# Reshaping a nanobody against a mycobacterial monooxygenase

The starting design is a 116-residue nanobody that has no well-defined position on its target, an antibiotic biosynthesis monooxygenase from Mycobacteriaceae. All structures and binding effects here come from prediction, not measurement.

Target: MAHIVVISRIQVKHGQREAALEALREEIEASHHEDGVVKFALHEDPEDALKLLMVEVYRAEEDIDSHYKQPYFLELVNRMGELFDGLPTADRFVGLPFGDPAKGQLA

Starting nanobody: EVKLVESGGGLVQPGGSLRLSCAASGSIFNFAFMGWYRQTPGKQRDLVADIFSDGDTNYGDSVKGRFTISRDNTKNTVYLQMNSLKPEDTAVYYCYGFERYRGGYWGQGTQVTVSS

Modelled complex:
Amino acid sequence: MAHIVVISRIQVKHGQREAALEALREEIEASHHEDGVVKFALHEDPEDALKLLMVEVYRAEEDIDSHYKQPYFLELVNRMGELFDGLPTADRFVGLPFGDPAKGQLA
Amino acid sequence: EVKLVESGGGLVQPGGSLRLSCAASGSIFNFAFMGWYRQTPGKQRDLVADIFSDGDTNYGDSVKGRFTISRDNTKNTVYLQMNSLKPEDTAVYYCYGFERYRGGYWGQGTQVTVSS
């Protein structure tokens, strides 16, 4: 089955950037141990350091569900009201098989 | 606009029972899990119970064996049956839903008070 790309958009609350990045770092490091998580990479808007983008690549749809069951993800959920301004959003995509796979596929 | 609406809170004696409901209103959405957190003044919200779309459940240690979560996927509704209630269960109970493509939603909360 094709890998699934998830683009998650996170708005950090004013004054919470350091705490949010620490919590996300912990989630990222733990997520990198999940076999079904192929990529999990955090980015920031160069013009707004509170606007973050997570680029996630999963082996299959079920690995997204497995990720959502992890205790470190659920701990982040518990802190969302403290750390984030509004609800993180996410969109799911699948890669199209164009060009050189090394450049045209995220994994 | 998607809203989570809690109902069923109230005042109950120790040893009693309550049943909470949480319904998603607004547009149809696909959630990965829904559940309940609770909060006492000055503390973070604590997991009470959640239930995943495949039926898997999690419970906080202090409620295991006393509370049961269930869901009706056709209505995007979850229920929390709370039995053998204790004074330490007194809190504001917040419904929570996590939608795969949009993230989390919190309800406004419903007060549960257990007092002798």

Numbering runs sequentially along each chain, not by an antibody scheme. Each trial changes the nanobody and is compared with the reference, the best design so far.

## Trial 1: D50N + F98W

D50N + F98W is predicted to stabilize the complex and becomes the reference. The nanobody now settles into place. Trp98 in CDR3 lies against the target's Tyr68, Phe73, Val77 and Met80, a hydrophobic helical patch suited to an aromatic ring. Asn50 in CDR2 grazes target Leu74, where a neutral amide may be easier to accommodate than a charge. Either change could be responsible.

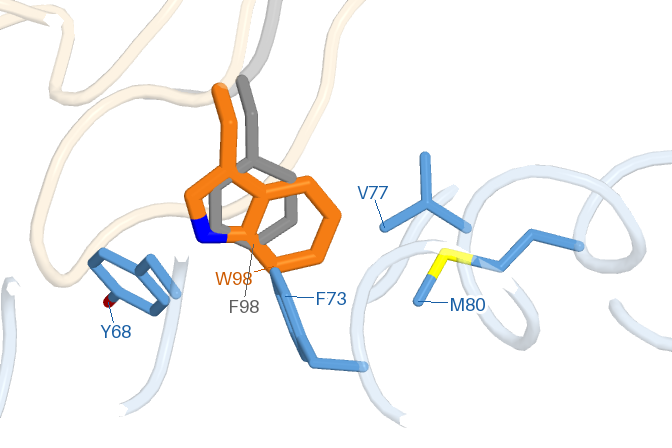
F98W with target Tyr68, Phe73, Val77 and Met80, showing the old side chain in gray, the new in orange and target residues in blue. Throughout, dashed lines are the polar contacts of just the one model drawn; the discussion ignores those that don't recur across predictions.

## Trial 2: A32L + N50D + W98F + Y101R

With A32L + N50D + W98F + Y101R, predicted affinity falls sharply, and the reference stays. No reliable placement remains. Besides undoing trial 1, the set enlarges CDR1's Ala32, which sits against target Tyr68. It also replaces CDR3's Tyr101, which hydrogen-bonds to target Glu61 and rests on Ile64 and Arg92. Crowding near Tyr68 or repulsion from Arg92 could contribute.

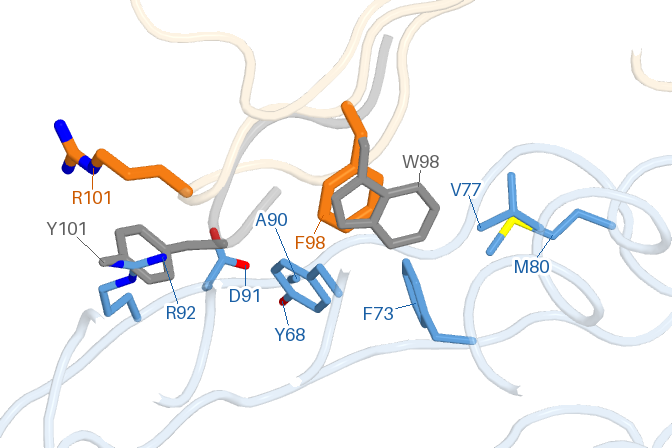
W98F and Y101R with target Tyr68, Phe73, Val77, Met80 and Ala90 to Arg92.

## Trial 3: D56L + G103T

Relative to the reference, D56L + G103T gives a poorer predicted binder and is dropped. The pose becomes uncertain. Leucine cannot keep the salt bridge from CDR2's Asp56 to target Lys69, and threonine adds a branched side chain where CDR3's Gly103 skims target Pro88.

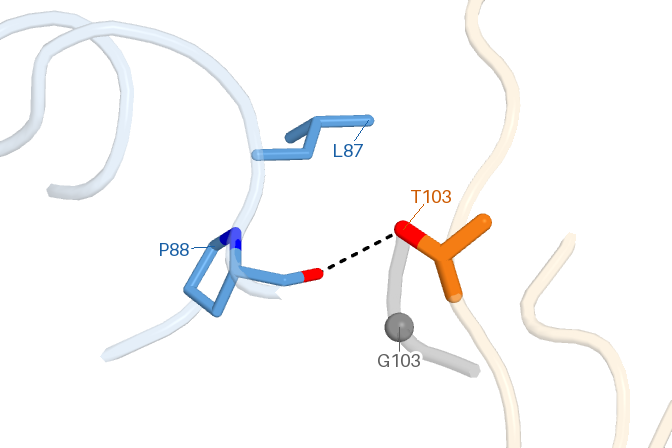
G103T beside target Leu87 and Pro88.

## Trial 4: Y96I

Y96I strongly stabilizes the modelled complex and is carried forward. Tyr96 in CDR3 leans on target Val77, whereas Ile96 meets Leu87 in a target loop. Trp98 likewise trades Val77 for Leu87. In the framework, Tyr37 takes up Val77 and the Leu47 backbone hydrogen-bonds to target Asn78, though Gln44 loses its bond to target Glu82. The smaller aliphatic side chain seems to let the whole face seat better.

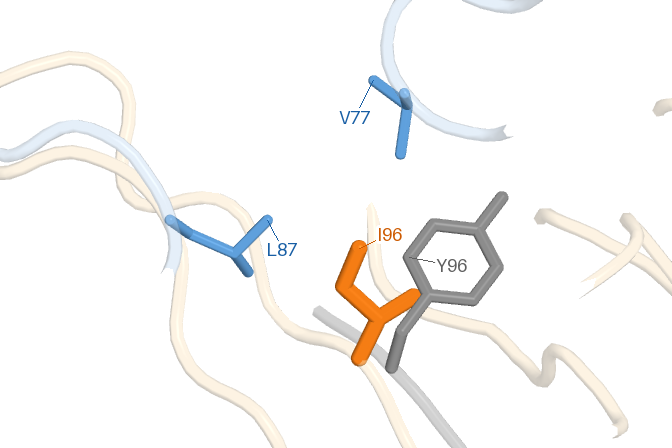
Y96I with target Val77 and Leu87.

## Trial 5: F31M + N50D + W98F + G103P

F31M + N50D + W98F + G103P lowers predicted affinity greatly and is discarded. The nanobody loses its defined position. Phe31 in CDR1 has no steady contact to lose, but trial 1 is again reversed, and proline constrains the backbone where Gly103 runs along target Pro88 to Ala90. These effects cannot be separated.

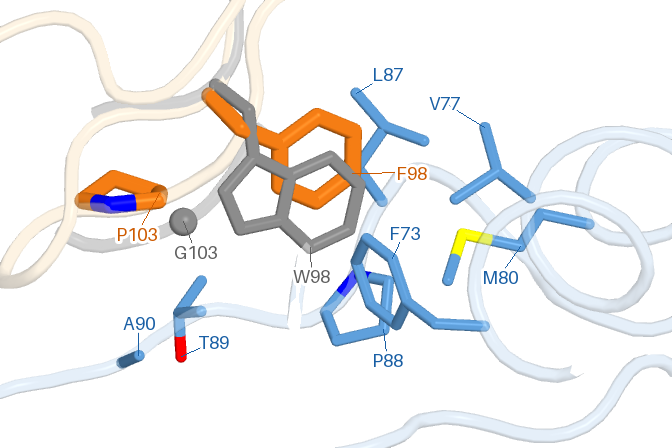
W98F and G103P with target Phe73, Val77, Met80 and Leu87 to Ala90.

## Trial 6: R100S + G104F

R100S + G104F makes a much poorer predicted binder, so the reference holds. Neither new CDR3 residue can be placed reliably. Serine gives up Arg100's salt bridge to target Asp65. Gly104 pairs backbone to backbone with target Pro88, a close approach that may leave no room for a ring.

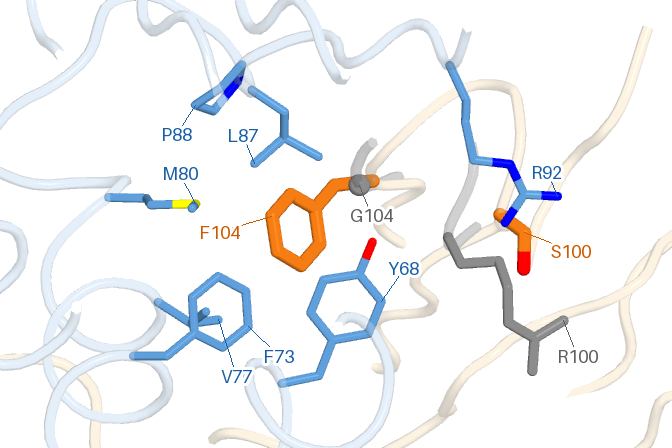
G104F and R100S with target Tyr68, Phe73, Val77, Met80, Leu87, Pro88 and Arg92.

## Trial 7: Y105M

Y105M leaves the modelled complex about as stable as before and is not adopted here. Tyrosine and methionine both just brush target Leu87, so this CDR3 position appears peripheral.

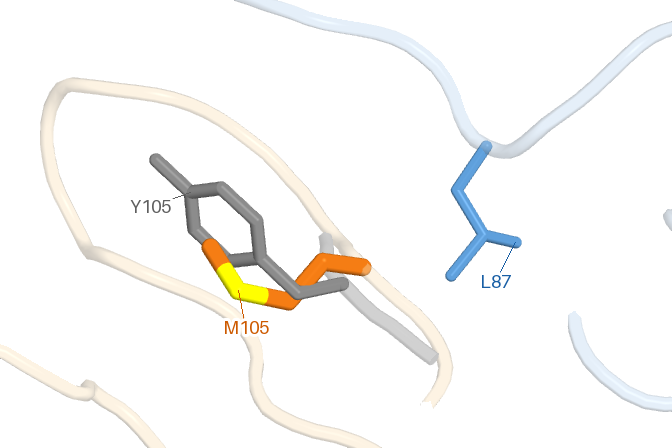
Y105M beside target Leu87.

## Trial 8: F33L + W98F + Y101A + Y105M

Predicted affinity improves with F33L + W98F + Y101A + Y105M, which becomes the reference. Leu33 in CDR1 touches target Tyr68, Phe73 and Leu74 more lightly than phenylalanine does. Phe98 keeps the hydrophobic patch and reaches Val77. Ala101 gives up the hydrogen bond to target Glu61 but stays against Arg92, and Met105 still grazes Leu87.

Nearby, Ala32 gains contact with target Asp65 and Phe52 with Leu74, while Tyr37 takes over from Leu47 in hydrogen-bonding to Asn78. Trimming bulk may let these neighbors settle in, although no single change can be credited. Tryptophan is evidently dispensable at 98, which hints that Asn50 matters in trial 1.

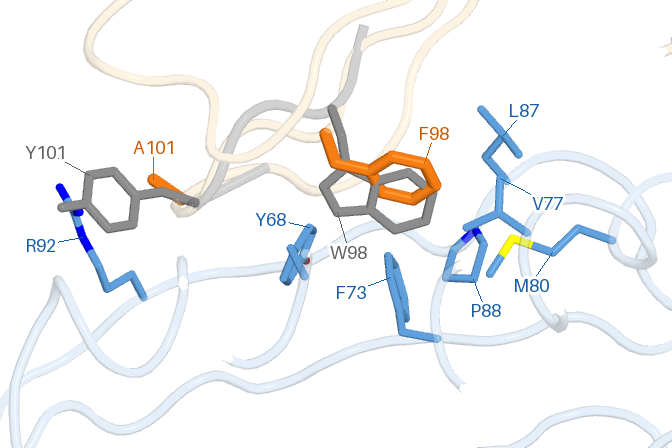
W98F and Y101A with target Tyr68, Phe73, Val77, Met80, Leu87, Pro88 and Arg92.

## Trial 9: F29S + R102K

Compared with the reference, F29S + R102K gives a better predicted binder, and both changes are kept. Position 29 in CDR1 has no steady target contact before or after. Lys102 in CDR3 preserves arginine's backbone hydrogen bond to Ala90 on the target strand. The contacts do not explain the gain.

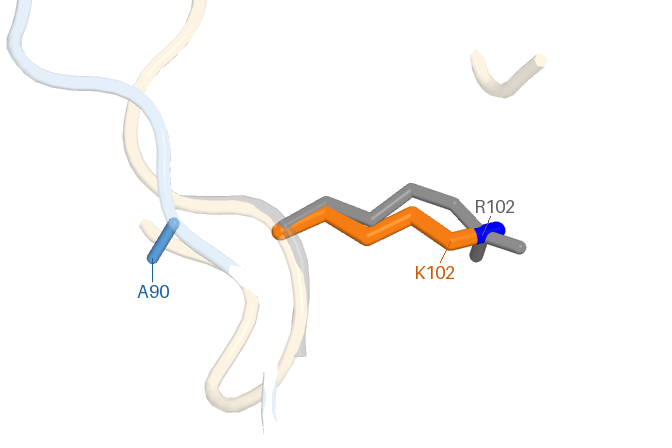
R102K beside target Ala90.

## Trial 10: F52R + S53K

F52R + S53K is predicted to destabilize the complex severely and is dropped. No clear pose survives. In the reference, CDR2's Phe52 lies across target Lys69 and Leu74, and Ser53 hydrogen-bonds to Asp65. Long cationic side chains probably disturb this fit and may be repelled by Lys69.

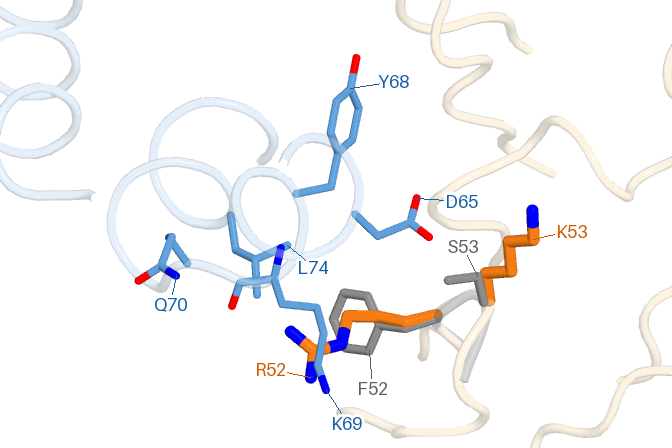
F52R and S53K, laid onto the earlier design's pose, with target Asp65, Tyr68, Lys69, Gln70 and Leu74.

## Trial 11: D54S + M105F

Computed affinity is far worse with D54S + M105F, and the reference stays. The salt bridge from CDR2's Asp54 to target Lys69 becomes a hydrogen bond from serine, while Phe105 skims Leu87 as methionine does. Ala32 loses its contact with target Asp65, Ala101 its contact with Arg92, and Tyr37 its bond to Asn78. Since an aromatic ring is tolerated at 105 earlier, the lost charge is the likelier cause.

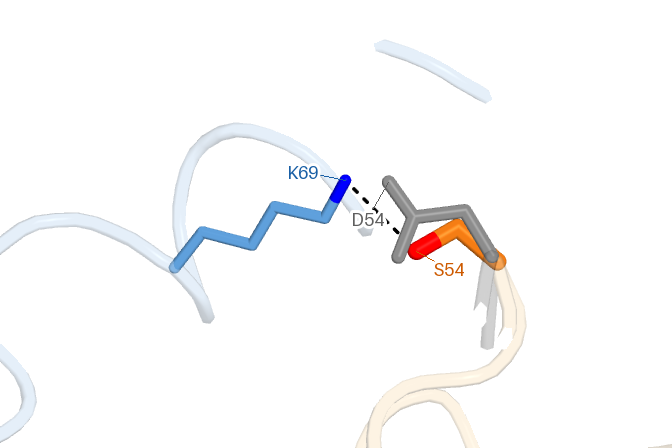
D54S beside target Lys69.

## Trial 12: F52K + F98R

F52K + F98R yields a far poorer predicted binder and is set aside. The placement is no longer dependable. Phe52's ring leaves target Lys69 and Leu74, and Phe98's leaves the patch around Phe73 and Met80. Both give way to positive charges, which are probably costly against largely nonpolar surface.

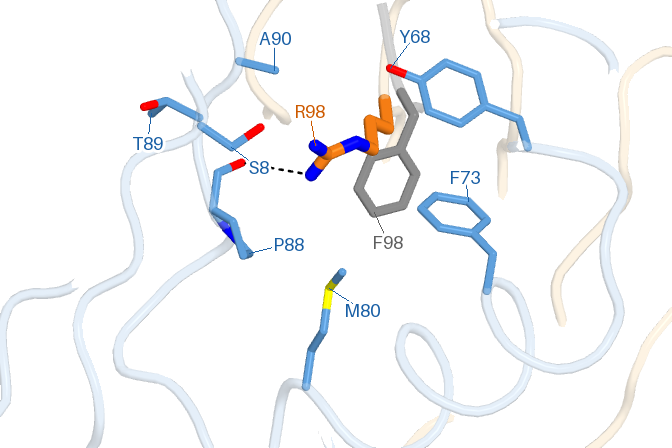
F98R with target Ser8, Tyr68, Phe73, Met80 and Pro88 to Ala90.

## Trial 13: D54I + K102F

D54I + K102F greatly destabilizes the modelled complex and is not kept. The pose is unresolved. Isoleucine cannot replace Asp54's salt bridge to target Lys69, echoing trial 11. Phenylalanine could in principle keep Lys102's backbone bond to target Ala90, so its share of the loss is unclear.

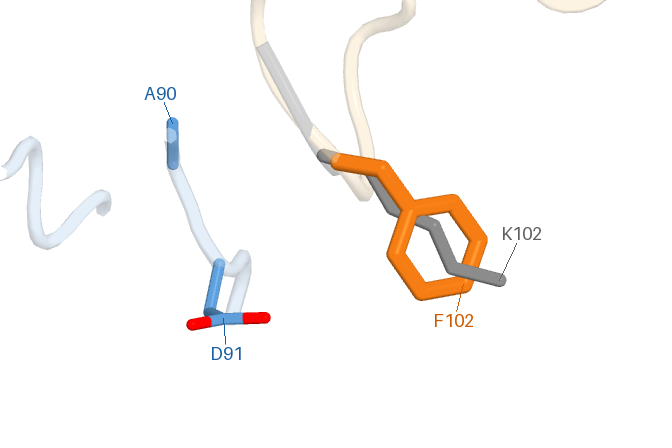
K102F with target Ala90 and Asp91.

## Trial 14: G103R

G103R sharply reduces predicted affinity, and the reference stands. Where glycine skims target Pro88 to Ala90, arginine presses on Thr89. Gln44 gains a hydrogen bond to target Glu82 and Ala101 reaches Val6, but Arg100 loses its packing against Glu61. The new contacts bring no net benefit, perhaps because CDR3 needs glycine's small size or flexibility here. That would also fit the threonine and proline variants.

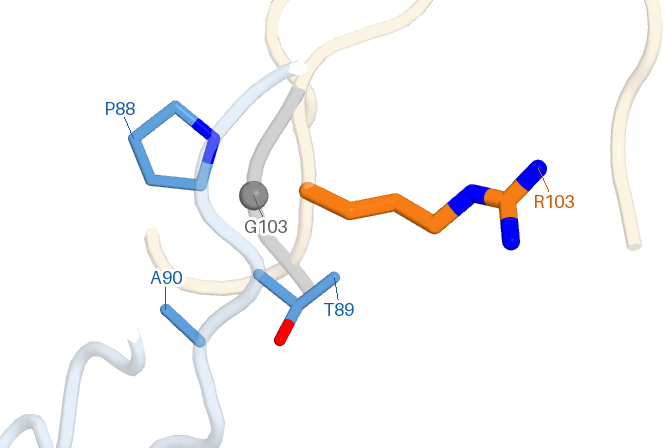
G103R with target Pro88, Thr89 and Ala90.

## Trial 15: L33F + F52E

Against the reference, L33F + F52E is a much poorer predicted binder and is dropped. The nanobody has no settled position. Leu33, beside target Tyr68, grows back into a ring, while Phe52 loses its ring. Glutamate might complement target Lys69 but would cover Leu74 poorly. With charges of either sign accompanying losses, position 52 seems to need a nonpolar surface.

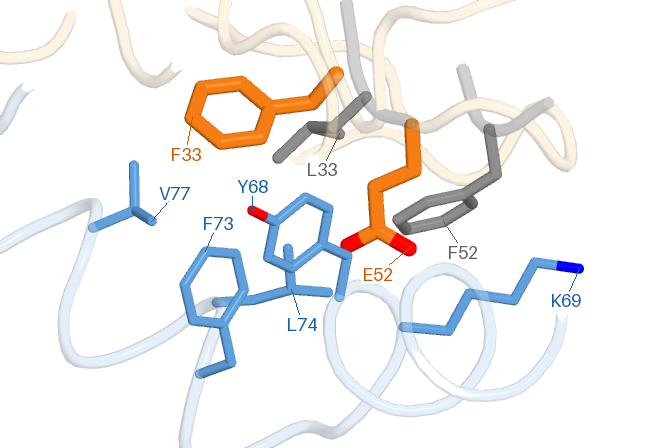
L33F and F52E with target Tyr68, Lys69, Phe73, Leu74 and Val77.

## Trial 16: F52R + D54G + D56E + N58F

F52R + D54G + D56E + N58F heavily destabilizes the predicted complex and is discarded. Its pose is uncertain. Around target Lys69, CDR2 swaps Phe52's ring for a like charge, loses Asp54's carboxylate and lengthens the side chain of its other salt-bridging residue, Asp56. Asn58, which grazes target Leu74, becomes bulkier. No one change can be singled out.

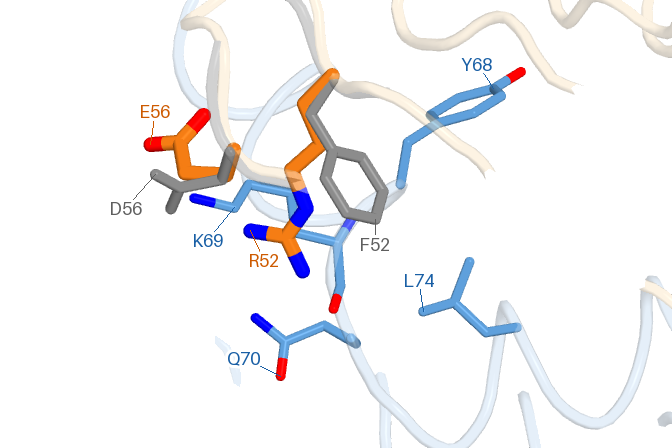
F52R and D56E, laid onto the earlier design's pose, with target Tyr68, Lys69, Gln70 and Leu74.

## Trial 17: L33F + K102Y

Predicted affinity worsens with L33F + K102Y, so the reference remains. Phe33 extends beyond target Tyr68 to Phe73 and Leu74, and Tyr102 keeps the backbone bond to Ala90. However, Ala32 loses the contact with target Asp65 that appears in trial 8. The larger ring at 33 may nudge CDR1 aside, though Tyr102 could also contribute.

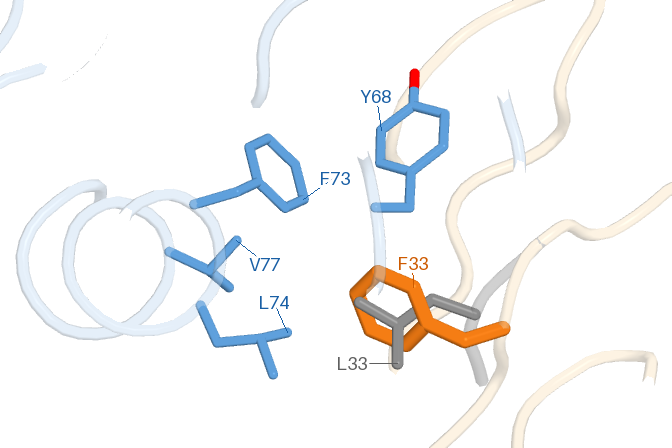
L33F with target Tyr68, Phe73, Leu74 and Val77.

## The final design and what the target wants

The best design comes from trial 9 and carries F29S + F33L + D50N + Y96I + Y101A + R102K + Y105M, with position 98 back to phenylalanine. It is predicted to bind far better than the start, through a well-defined interface.

Final nanobody: EVKLVESGGGLVQPGGSLRLSCAASGSISNFALMGWYRQTPGKQRDLVANIFSDGDTNYGDSVKGRFTISRDNTKNTVYLQMNSLKPEDTAVYYCIGFERAKGGMWGQGTQVTVSS

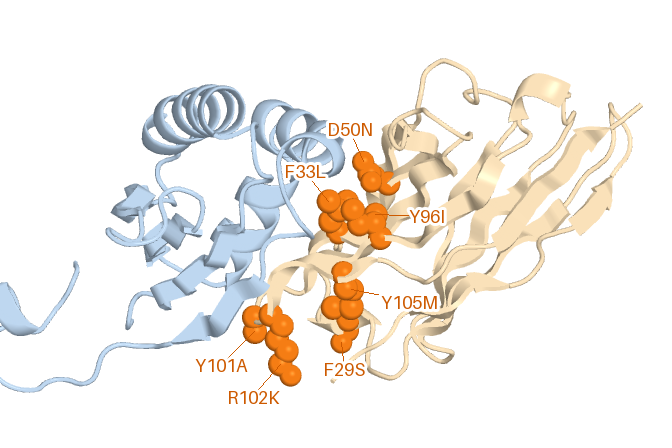
The whole final complex, with the target in pale blue, the nanobody in pale orange and side chains that differ from the start as orange spheres.

The predictions favor a hydrophobic center with moderately sized side chains. Nanobody position 98 takes an aromatic ring against target Tyr68, Phe73, Val77 and Met80. Ile96, the one gain isolated by a single change, joins framework Trp106 on target Leu87. Phe52 covers target Lys69 and Leu74, while compact Ala32 and Leu33 flank Tyr68.

Around that center, the models favor matched polar partners. The nanobody's Asp54 and Asp56 pair with target Lys69, Arg100 with Glu61 and Asp65, Ser53 with Asp65, and Tyr37 with Asn78. CDR3 also runs along the target's loop and strand, with the backbones of Ala101, Lys102 and Gly104 bonding to Asp91, Ala90 and Pro88, respectively.

The predictions argue against replacing Gly103. Less directly, since these changes come in groups, they also disfavor bulk at 104, aromatics at 102, charge at 52 or 98, aspartate at 50, and removing the charges at 54, 56 or 100.